Scientist: My starting design is a 63-residue minibinder against protein-L-isoaspartate O-methyltransferase. How does it sit on the target?

Target: MEDSYLHKGLRRKLIKILRDKGIQDELVLQAIDRVPRHIFLDNAFLEHAYQDKAFPIGDGQTISQPYTVASQTSLLKLSPGMKVLEIGTGSGYQCSVLLEMGVNVFTIEYHKSLFEKSKKMLQSLGYKAQFFCGDGSEGLARFGPYDRILATAGAPYVPQKLLEQLKVGGILVIPVGDQKTQKMLRLTKVTEKEITQEECGDFRFVPLVGKDGWNAKTNKL

Starting binder: MWEVTIITKKGRKYRFRLTDEELKQFLRSFPFDSKKGKGKSKKLSELSRLMKDFKALTIREIR

This is the structural model for those sequences.
């Protein structure tokens, strides 16, 4: 699938919409402008690819709204060369935006089918990340600690293993709440002995499944 | 031992001292409280109430 001049034009219009909605991080906006979002969508949604909306991608999962992606990426305060853990690879769209920010991405996906699809998709686009399939609620300690950790699925609480896997000065961005709405939290490891936590607004995400997340059977209402 | 400082959206500041176990229980209940009042101390119940209107918090290990 190509990234035509028409797609690029629609994507620039999306960038203007995100800026008008209050996204001020121009490096994040430039990263979003470089990622061909339409390639990540099901054929049924291609005509709507650059609307500021979330869309289904299979397995009960969604590709996040561009505003949500821009907001989360901005909250991370990324710099090139940072080591970043993404929990919930999903379609791979958020991962691609992180990669366009010049960071080194480790990404973990609970659902094997999404893991295989997103890995193949990003590799076909020439993106290089380290892909894992498993319980992301426990992080990925083998390759830690990380400069930044991002969760793209809603957790019932902040998993302690994610905080343990942050470097001092590191930032975790994670939506936490019930199954209807979550608060976006930004946690900073100020020292080995001090963590700050900020509430950054209300959002809706698919559930983070795992030992320190939702149980797919017992947590469904 | 942990010191938890909460700043509410109205700007009021509250401070609590928690054991390791109390901190673990607090973090697993926030913001989703599975059972109200059951098995919680009065300290943890008060902390949970304040978190309904929190803007920021600081968690710091103390001696």
């Amino acid at each position: 699938m190509e990234d035509s001049y028409l797609h690029k034009g629609l994507r620039r219009k999306l960038i203007k919409i995100l800026r008008d909605k209050g996204i001020q991080d121009e490096l994040v906006l430039q990263a979003i402008d470089r990622v061909p979002r339409h390639i990540f969508l099901d054929n049924a949604f291609l005509e709507h690819a650059y609307q500021d909306k979330a869309f289904p991608i299979g397995d009960g999962q969604t590709i996040s709204q561009p505003y949500t992606v821009a907001s989360q990426t901005s909250l991370l305060k990324l710099s090139p060369g940072m080591k970043v853990l993404e929990i919930g690879t999903g379609s791979g769209y958020q991962c691609s935006v992180l990669l366009e920010m010049g960071v080194n991405v480790f990404t973990i996906e609970y659902h094997k089918s999404l893991f295989e699809k997103s890995k193949k998709m990003l590799q076909s686009l020439g993106y290089k990340a380290q892909f894992f399939c498993g319980d992301g609620s426990e992080g990925l300690a083998r390759f830690g600690p990380y400069d930044r950790i991002l969760a793209t699925a809603g957790a019932p609480y902040v998993p302690q293993k994610l905080l343990e896997q942050l470097k001092v000065g590191g930032i975790l961005v994670i939506p936490v709440g019930d199954q209807k709405t979550q608060k976006m939290l930004r946690l900073t490891k100020v020292t080995e002995k001090e963590i700050t936590q900020e509430e950054c607004g209300d959002f809706r995400f698919v559930p983070l499944v795992g030992k320190d997340g939702w149980n797919a059977k017992t947590n469904k209402l | 031992m942990w010191e938890v400082t909460i700043i509410t959206k109205k700007g009021r500041k509250y401070r609590f001292r928690l054991t390791d176990e109390e901190l673990k229980q607090f973090l697993r209940s926030f913001p989703f409280d599975s059972k109200k009042g059951k098995g919680k101390s009065k300290k943890l119940s008060e902390l949970s109430r304040l978190m309904k209107d929190f803007k920021a918090l600081t968690i710091r290990e103390i001696r």

Colleague: The prediction finds no convincing placement for it. Every structure and outcome here is computed, not measured.

Scientist: The first step is Arg60Ala, in the binder's third strand. Is that variant going to bind the target worse?

Colleague: Yes, it is predicted to be worse. It removes a long, positive side chain, but neither version docks reliably, so contacts cannot explain the drop. The start remains the running best.

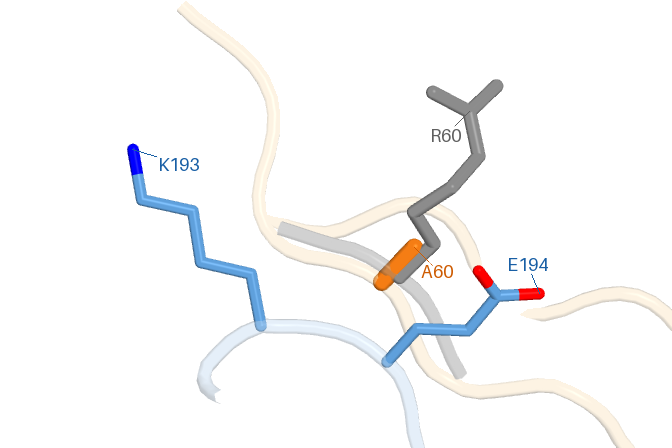
Arg60Ala near target Lys193 and Glu194, with the old side chain gray, the new one orange and target residues blue. Throughout, dashed lines are the polar contacts of just the one model drawn; the text counts only contacts that most of the models share.

Scientist: Would you expect Arg28His/Phe32Met/Arg60Asp/Glu61Gln to help this binder engage the target?

Colleague: No, it should hinder engagement. The edits span the first helix, the following loop and the third strand. With the placement still uncertain, no contact or single edit can be blamed. None is kept.

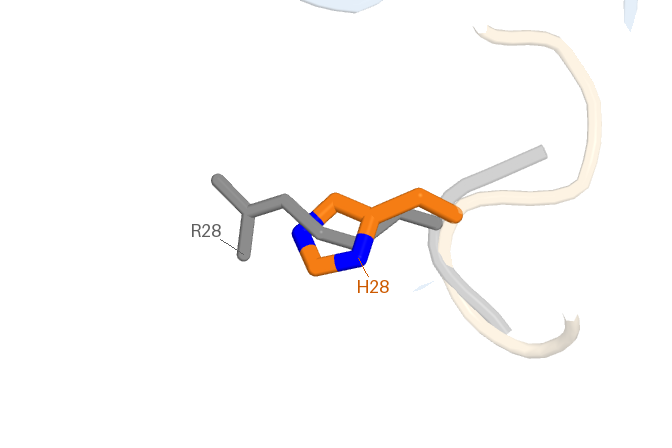
Arg28His, with the old binder laid onto the new pose and no target residue close enough to draw.

Scientist: Would ordering Leu27Gln, in the first helix, give me a better binder than I have now?

Colleague: Yes, a far better one by prediction. The binder now settles into a pose, with Gln27 grazing target Tyr157 and Gln160. A polar amide may suit that spot better than leucine, though such light contact hardly explains so large a gain. This becomes the running best.

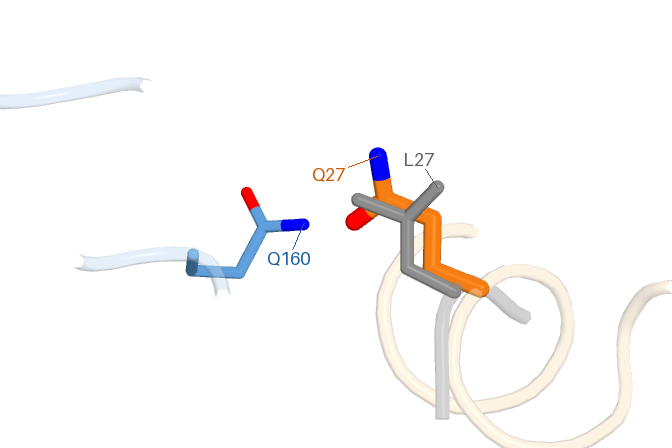
Leu27Gln beside target Gln160.

Scientist: What happens to affinity when Phe30Asn goes into the loop after that helix?

Colleague: Predicted affinity rises. Phe30 lies against target Leu185, whereas Asn30 rests on target Pro156. Its neighbors shift too: binder Gln27 settles against target Gln160, and binder Phe32 against target Val176. Binder Arg28 loses its hydrogen bond and packing with target Tyr157, and binder Pro31 leaves target Gly177. I infer that a smaller, polar residue lets the loop seat better. The edit is kept.

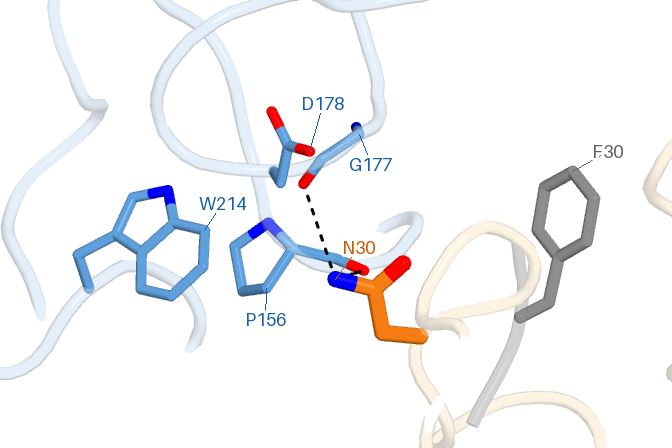
Phe30Asn with target Pro156, Gly177, Asp178 and Trp214, the old binder laid onto the new pose.

Scientist: Is the Lys52Pro/Phe54His/Leu57Met/Thr58Ile variant going to bind worse?

Colleague: No, it is predicted to bind better. In the second helix, Pro52 gives up lysine's faint contact with target Lys183, perhaps easing repulsion. In the next loop, Phe54 leans on target Leu185, Gln197, Glu198 and Glu199, while His54 keeps the Glu199 contact and hydrogen-bonds to Gln197. In the third strand, Met57 retains leucine's backbone bond and packing with target Gln197, and Ile58, like threonine, lies against target Glu194 and Thr196. The credit cannot be divided, and all four join the running best.

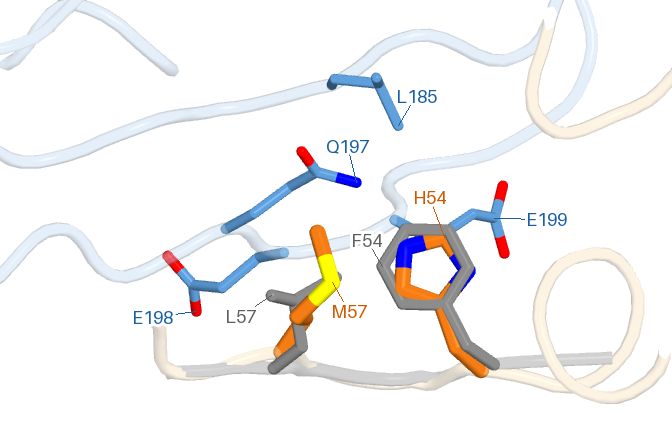
Phe54His and Leu57Met with target Leu185, Gln197, Glu198 and Glu199.

Scientist: Would you expect Gly39Gln to help engagement?

Colleague: No, modelled engagement seems unaffected. Neither residue at this loop position makes lasting contact with the target, so Gly39 stays.

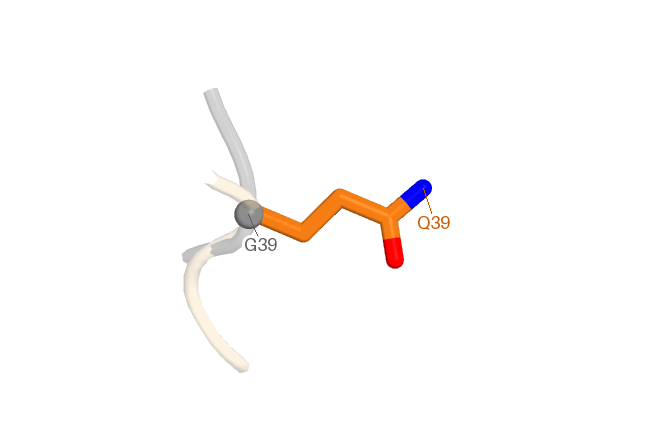
Gly39Gln, with no target residue close enough to draw.

Scientist: Would ordering Gln27Thr/Asn30Tyr/Met57Leu/Glu61Gln give me a better binder?

Colleague: No, a far worse one, going by the prediction. In the running best, Gln27 hydrogen-bonds to target Gln160, whereas the shorter Thr27 only brushes target Tyr157. Asn30 hydrogen-bonds to the backbone of target Pro156 and Gly177, whereas Tyr30 reaches to target Leu185 and Glu199. Binder Arg28 and Pro31 return to target Tyr157 and Gly177, and binder His54 loses its bond to target Gln197. Binder positions 57 and 61 keep their contacts, so I suspect the helix and loop edits, though neither is isolated. The set is dropped.

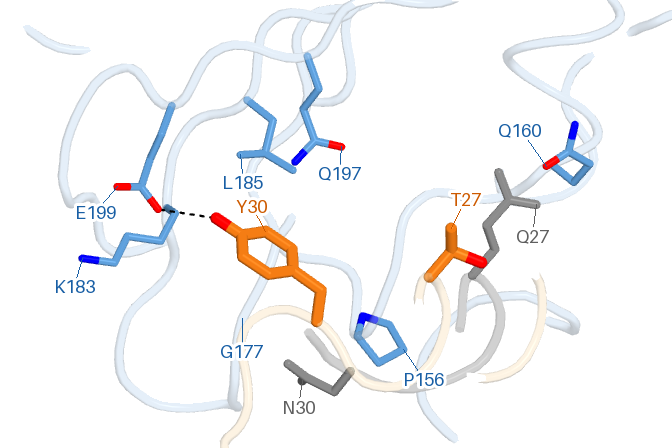
Asn30Tyr and Gln27Thr with target Pro156, Gln160, Gly177, Lys183, Leu185, Gln197 and Glu199.

Scientist: What happens to affinity with Arg60Trp?

Colleague: Computed affinity falls. Both side chains lie against target Glu194, so the contacts alone do not explain it. Arginine's positive charge plausibly suits that acidic neighbor, which would fit the earlier losses with alanine and with the set containing aspartate. Arg60 stays.

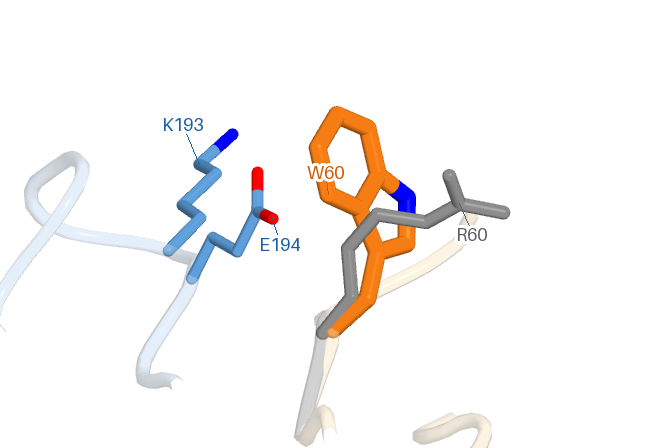
Arg60Trp beside target Lys193 and Glu194.

Scientist: Is the Arg28Ile/Ser29Trp/Met57Ile/Ile58Val variant going to bind worse?

Colleague: Yes, the prediction is far worse. Arg28 skims target Tyr157, and Ser29 skims both it and Pro156, but their hydrophobic replacements hold no contact. Binder Gln27 and Asn30 also stop nestling against target Gln160 and Pro156. Ile57 keeps the contacts with target Gln197, while the shorter Val58 touches target Glu194 but loses Thr196. Both the loop and the strand may be loosened, with no single edit clearly responsible. The running best stands.

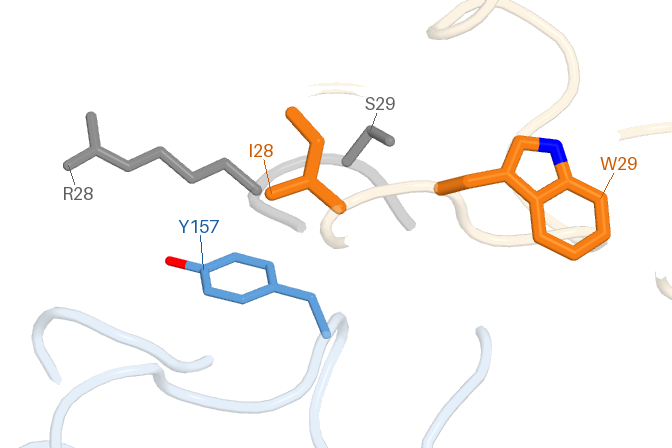
Ser29Trp and Arg28Ile near target Tyr157.

Scientist: Would you expect Ser45Ala, in the second helix, to help?

Colleague: No, predicted engagement is about the same. Neither serine nor alanine stays in touch with the target, and the edit is not kept.

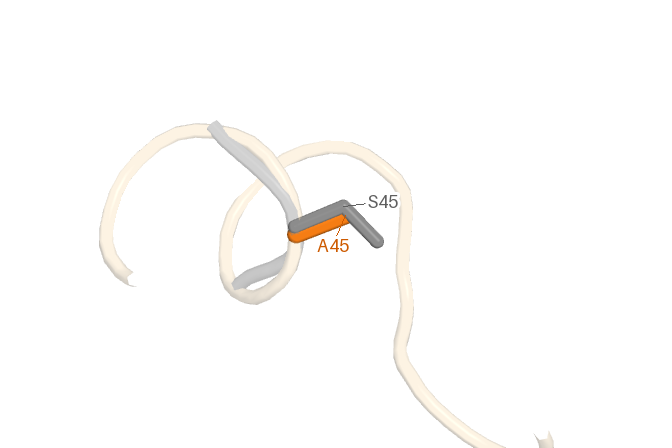
Ser45Ala, with no target residue near enough to show.

Scientist: Would ordering Lys24Arg/Ser29Thr/His54Phe/Ala56Ser give me a better binder?

Colleague: No, an equivalent one is expected. Binder position 24, in the first helix, stays clear of the target. Position 29 still brushes target Pro156 and Tyr157, and position 56 still brushes target Gln197 and Glu198. Phe54 trades histidine's hydrogen bond for broader packing across target Leu185, Gln197, Glu198 and Glu199. That suggests either ring can serve, unless the edits offset each other. None is carried forward.

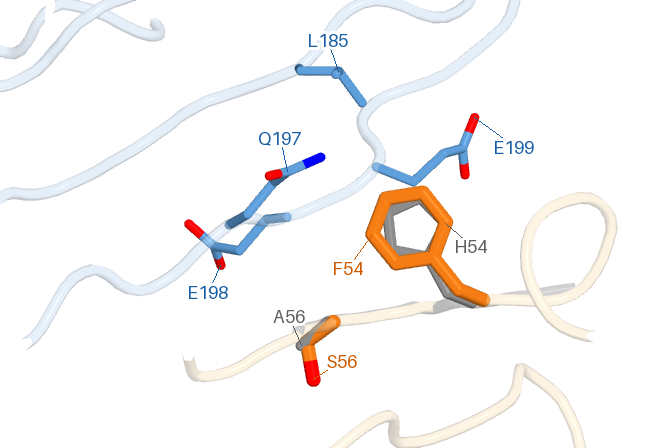
His54Phe and Ala56Ser with target Leu185, Gln197, Glu198 and Glu199.

Scientist: What happens to affinity with Thr8Leu, in the first strand?

Colleague: Predicted affinity holds steady. Neither side chain has a persistent partner on the target, so the added hydrophobicity seems to go unused. Thr8 remains.

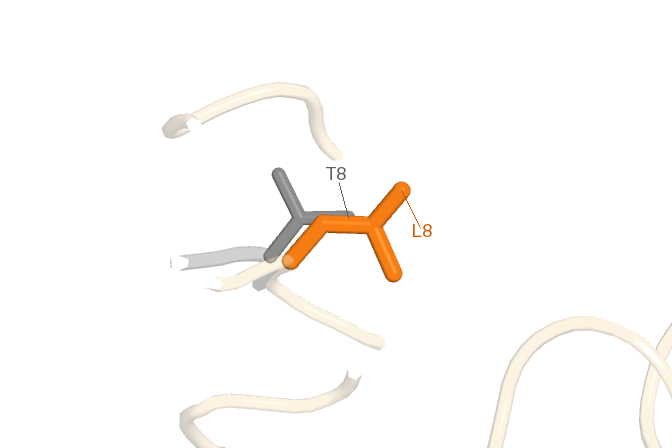
Thr8Leu, with no target residue within drawing range.

Scientist: Is the Ala56Arg variant going to bind worse?

Colleague: No, about equally in the prediction. Ala56, in the third strand, only grazes target Gln197 and Glu198, while Arg56 lies against Glu198. The opposite charges look attractive, but no salt bridge appears, and the extra contact brings no clear gain. Ala56 stays.

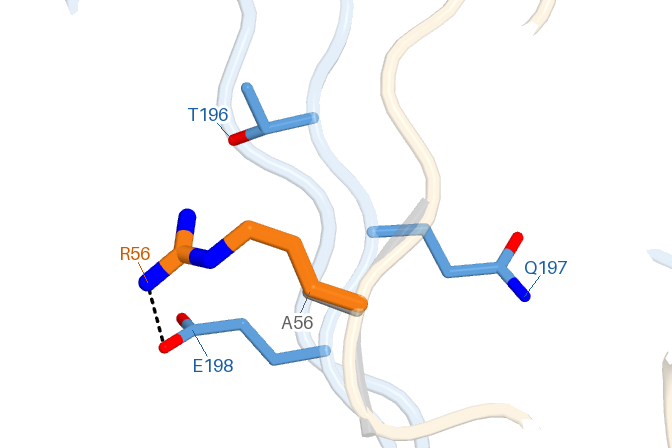
Ala56Arg with target Thr196, Gln197 and Glu198.

Scientist: Would you expect Ile59Val, further along that strand, to help?

Colleague: No, computed engagement seems unaffected. Both residues hydrogen-bond to target Ile195 backbone to backbone. Valine also favors strands, so it presumably supports the pairing equally well. The running best keeps Ile59.

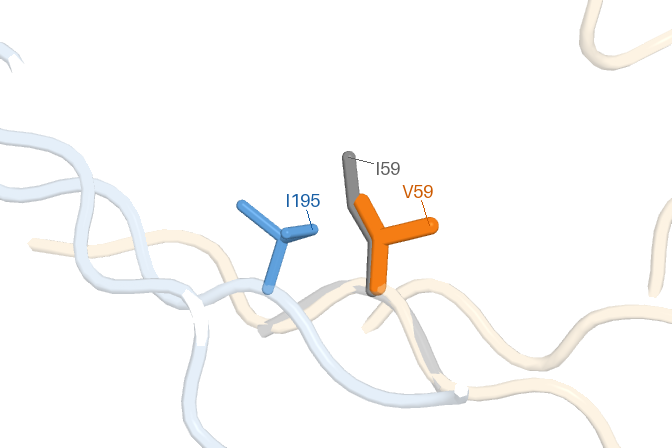
Ile59Val beside target Ile195.

Scientist: Would ordering Asn30Thr give me a better binder?

Colleague: No, a comparable one by prediction. Thr30 loses asparagine's hydrogen bonds to the backbone of target Pro156 and Gly177, and only just reaches Pro156. Those bonds therefore look dispensable, and the earlier gain here may owe more to removing the bulky aromatic ring. Asn30 is retained.

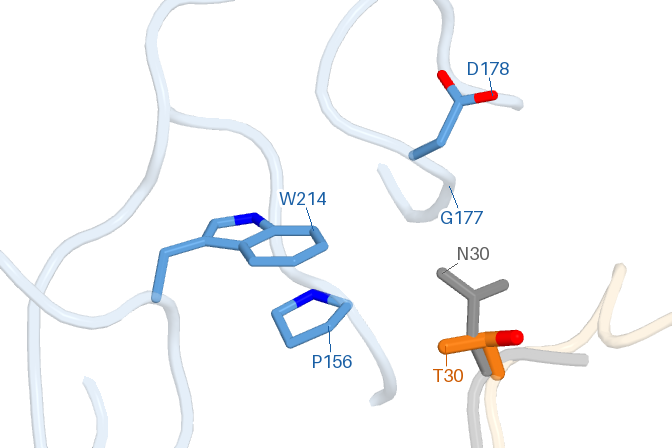
Asn30Thr with target Pro156, Gly177, Asp178 and Trp214.

Scientist: Which design is best overall?

Colleague: The one carrying Leu27Gln/Phe30Asn/Lys52Pro/Phe54His/Leu57Met/Thr58Ile. It is predicted to bind far better than the start, with a confidently modelled interface.

Final binder: MWEVTIITKKGRKYRFRLTDEELKQFQRSNPFDSKKGKGKSKKLSELSRLMPDHKAMIIREIR

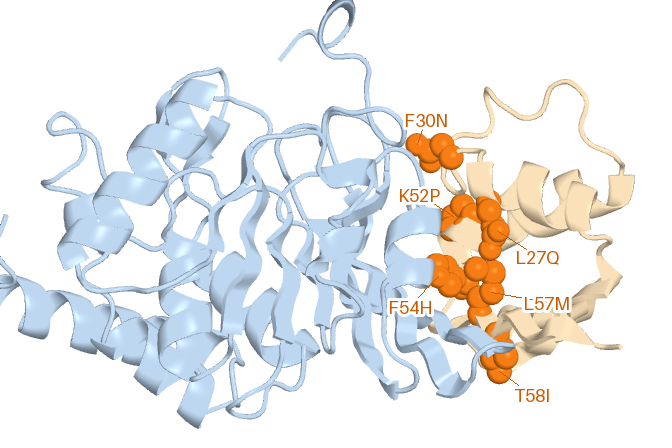
The whole final complex, with the target pale blue, the binder pale orange and side chains that differ from the start as orange spheres.

Scientist: So what does this target want from a binder?

Colleague: The predictions favor two contact regions. One is a strand pairing, in which binder Lys55, Met57, Ile59 and Glu61 bond through their backbones to target Glu199, Gln197, Ile195 and Lys193. Along it, they favor arginine at binder position 60 beside target Glu194. Binder Ile58 covers target Glu194 and Thr196, position 59 accepts isoleucine or valine, and position 54 appears to take histidine or phenylalanine. Binder Lys9 adds a salt bridge to target Glu199, though it also sits near the like-charged target Lys183.

The other is the end of the binder's first helix and its loop. There the predictions favor glutamine at 27, facing target Gln160, and a small polar residue at 30, by target Pro156. Binder Pro31 and Phe32 supply nonpolar surface against target Val176, and also touch target Tyr157 and Lys183 respectively.

They argue against leucine at binder position 27, an aromatic ring at 30, and alanine or tryptophan at 60. Large hydrophobic residues at 28 and 29 are also suspect, though that evidence comes only from a combined step.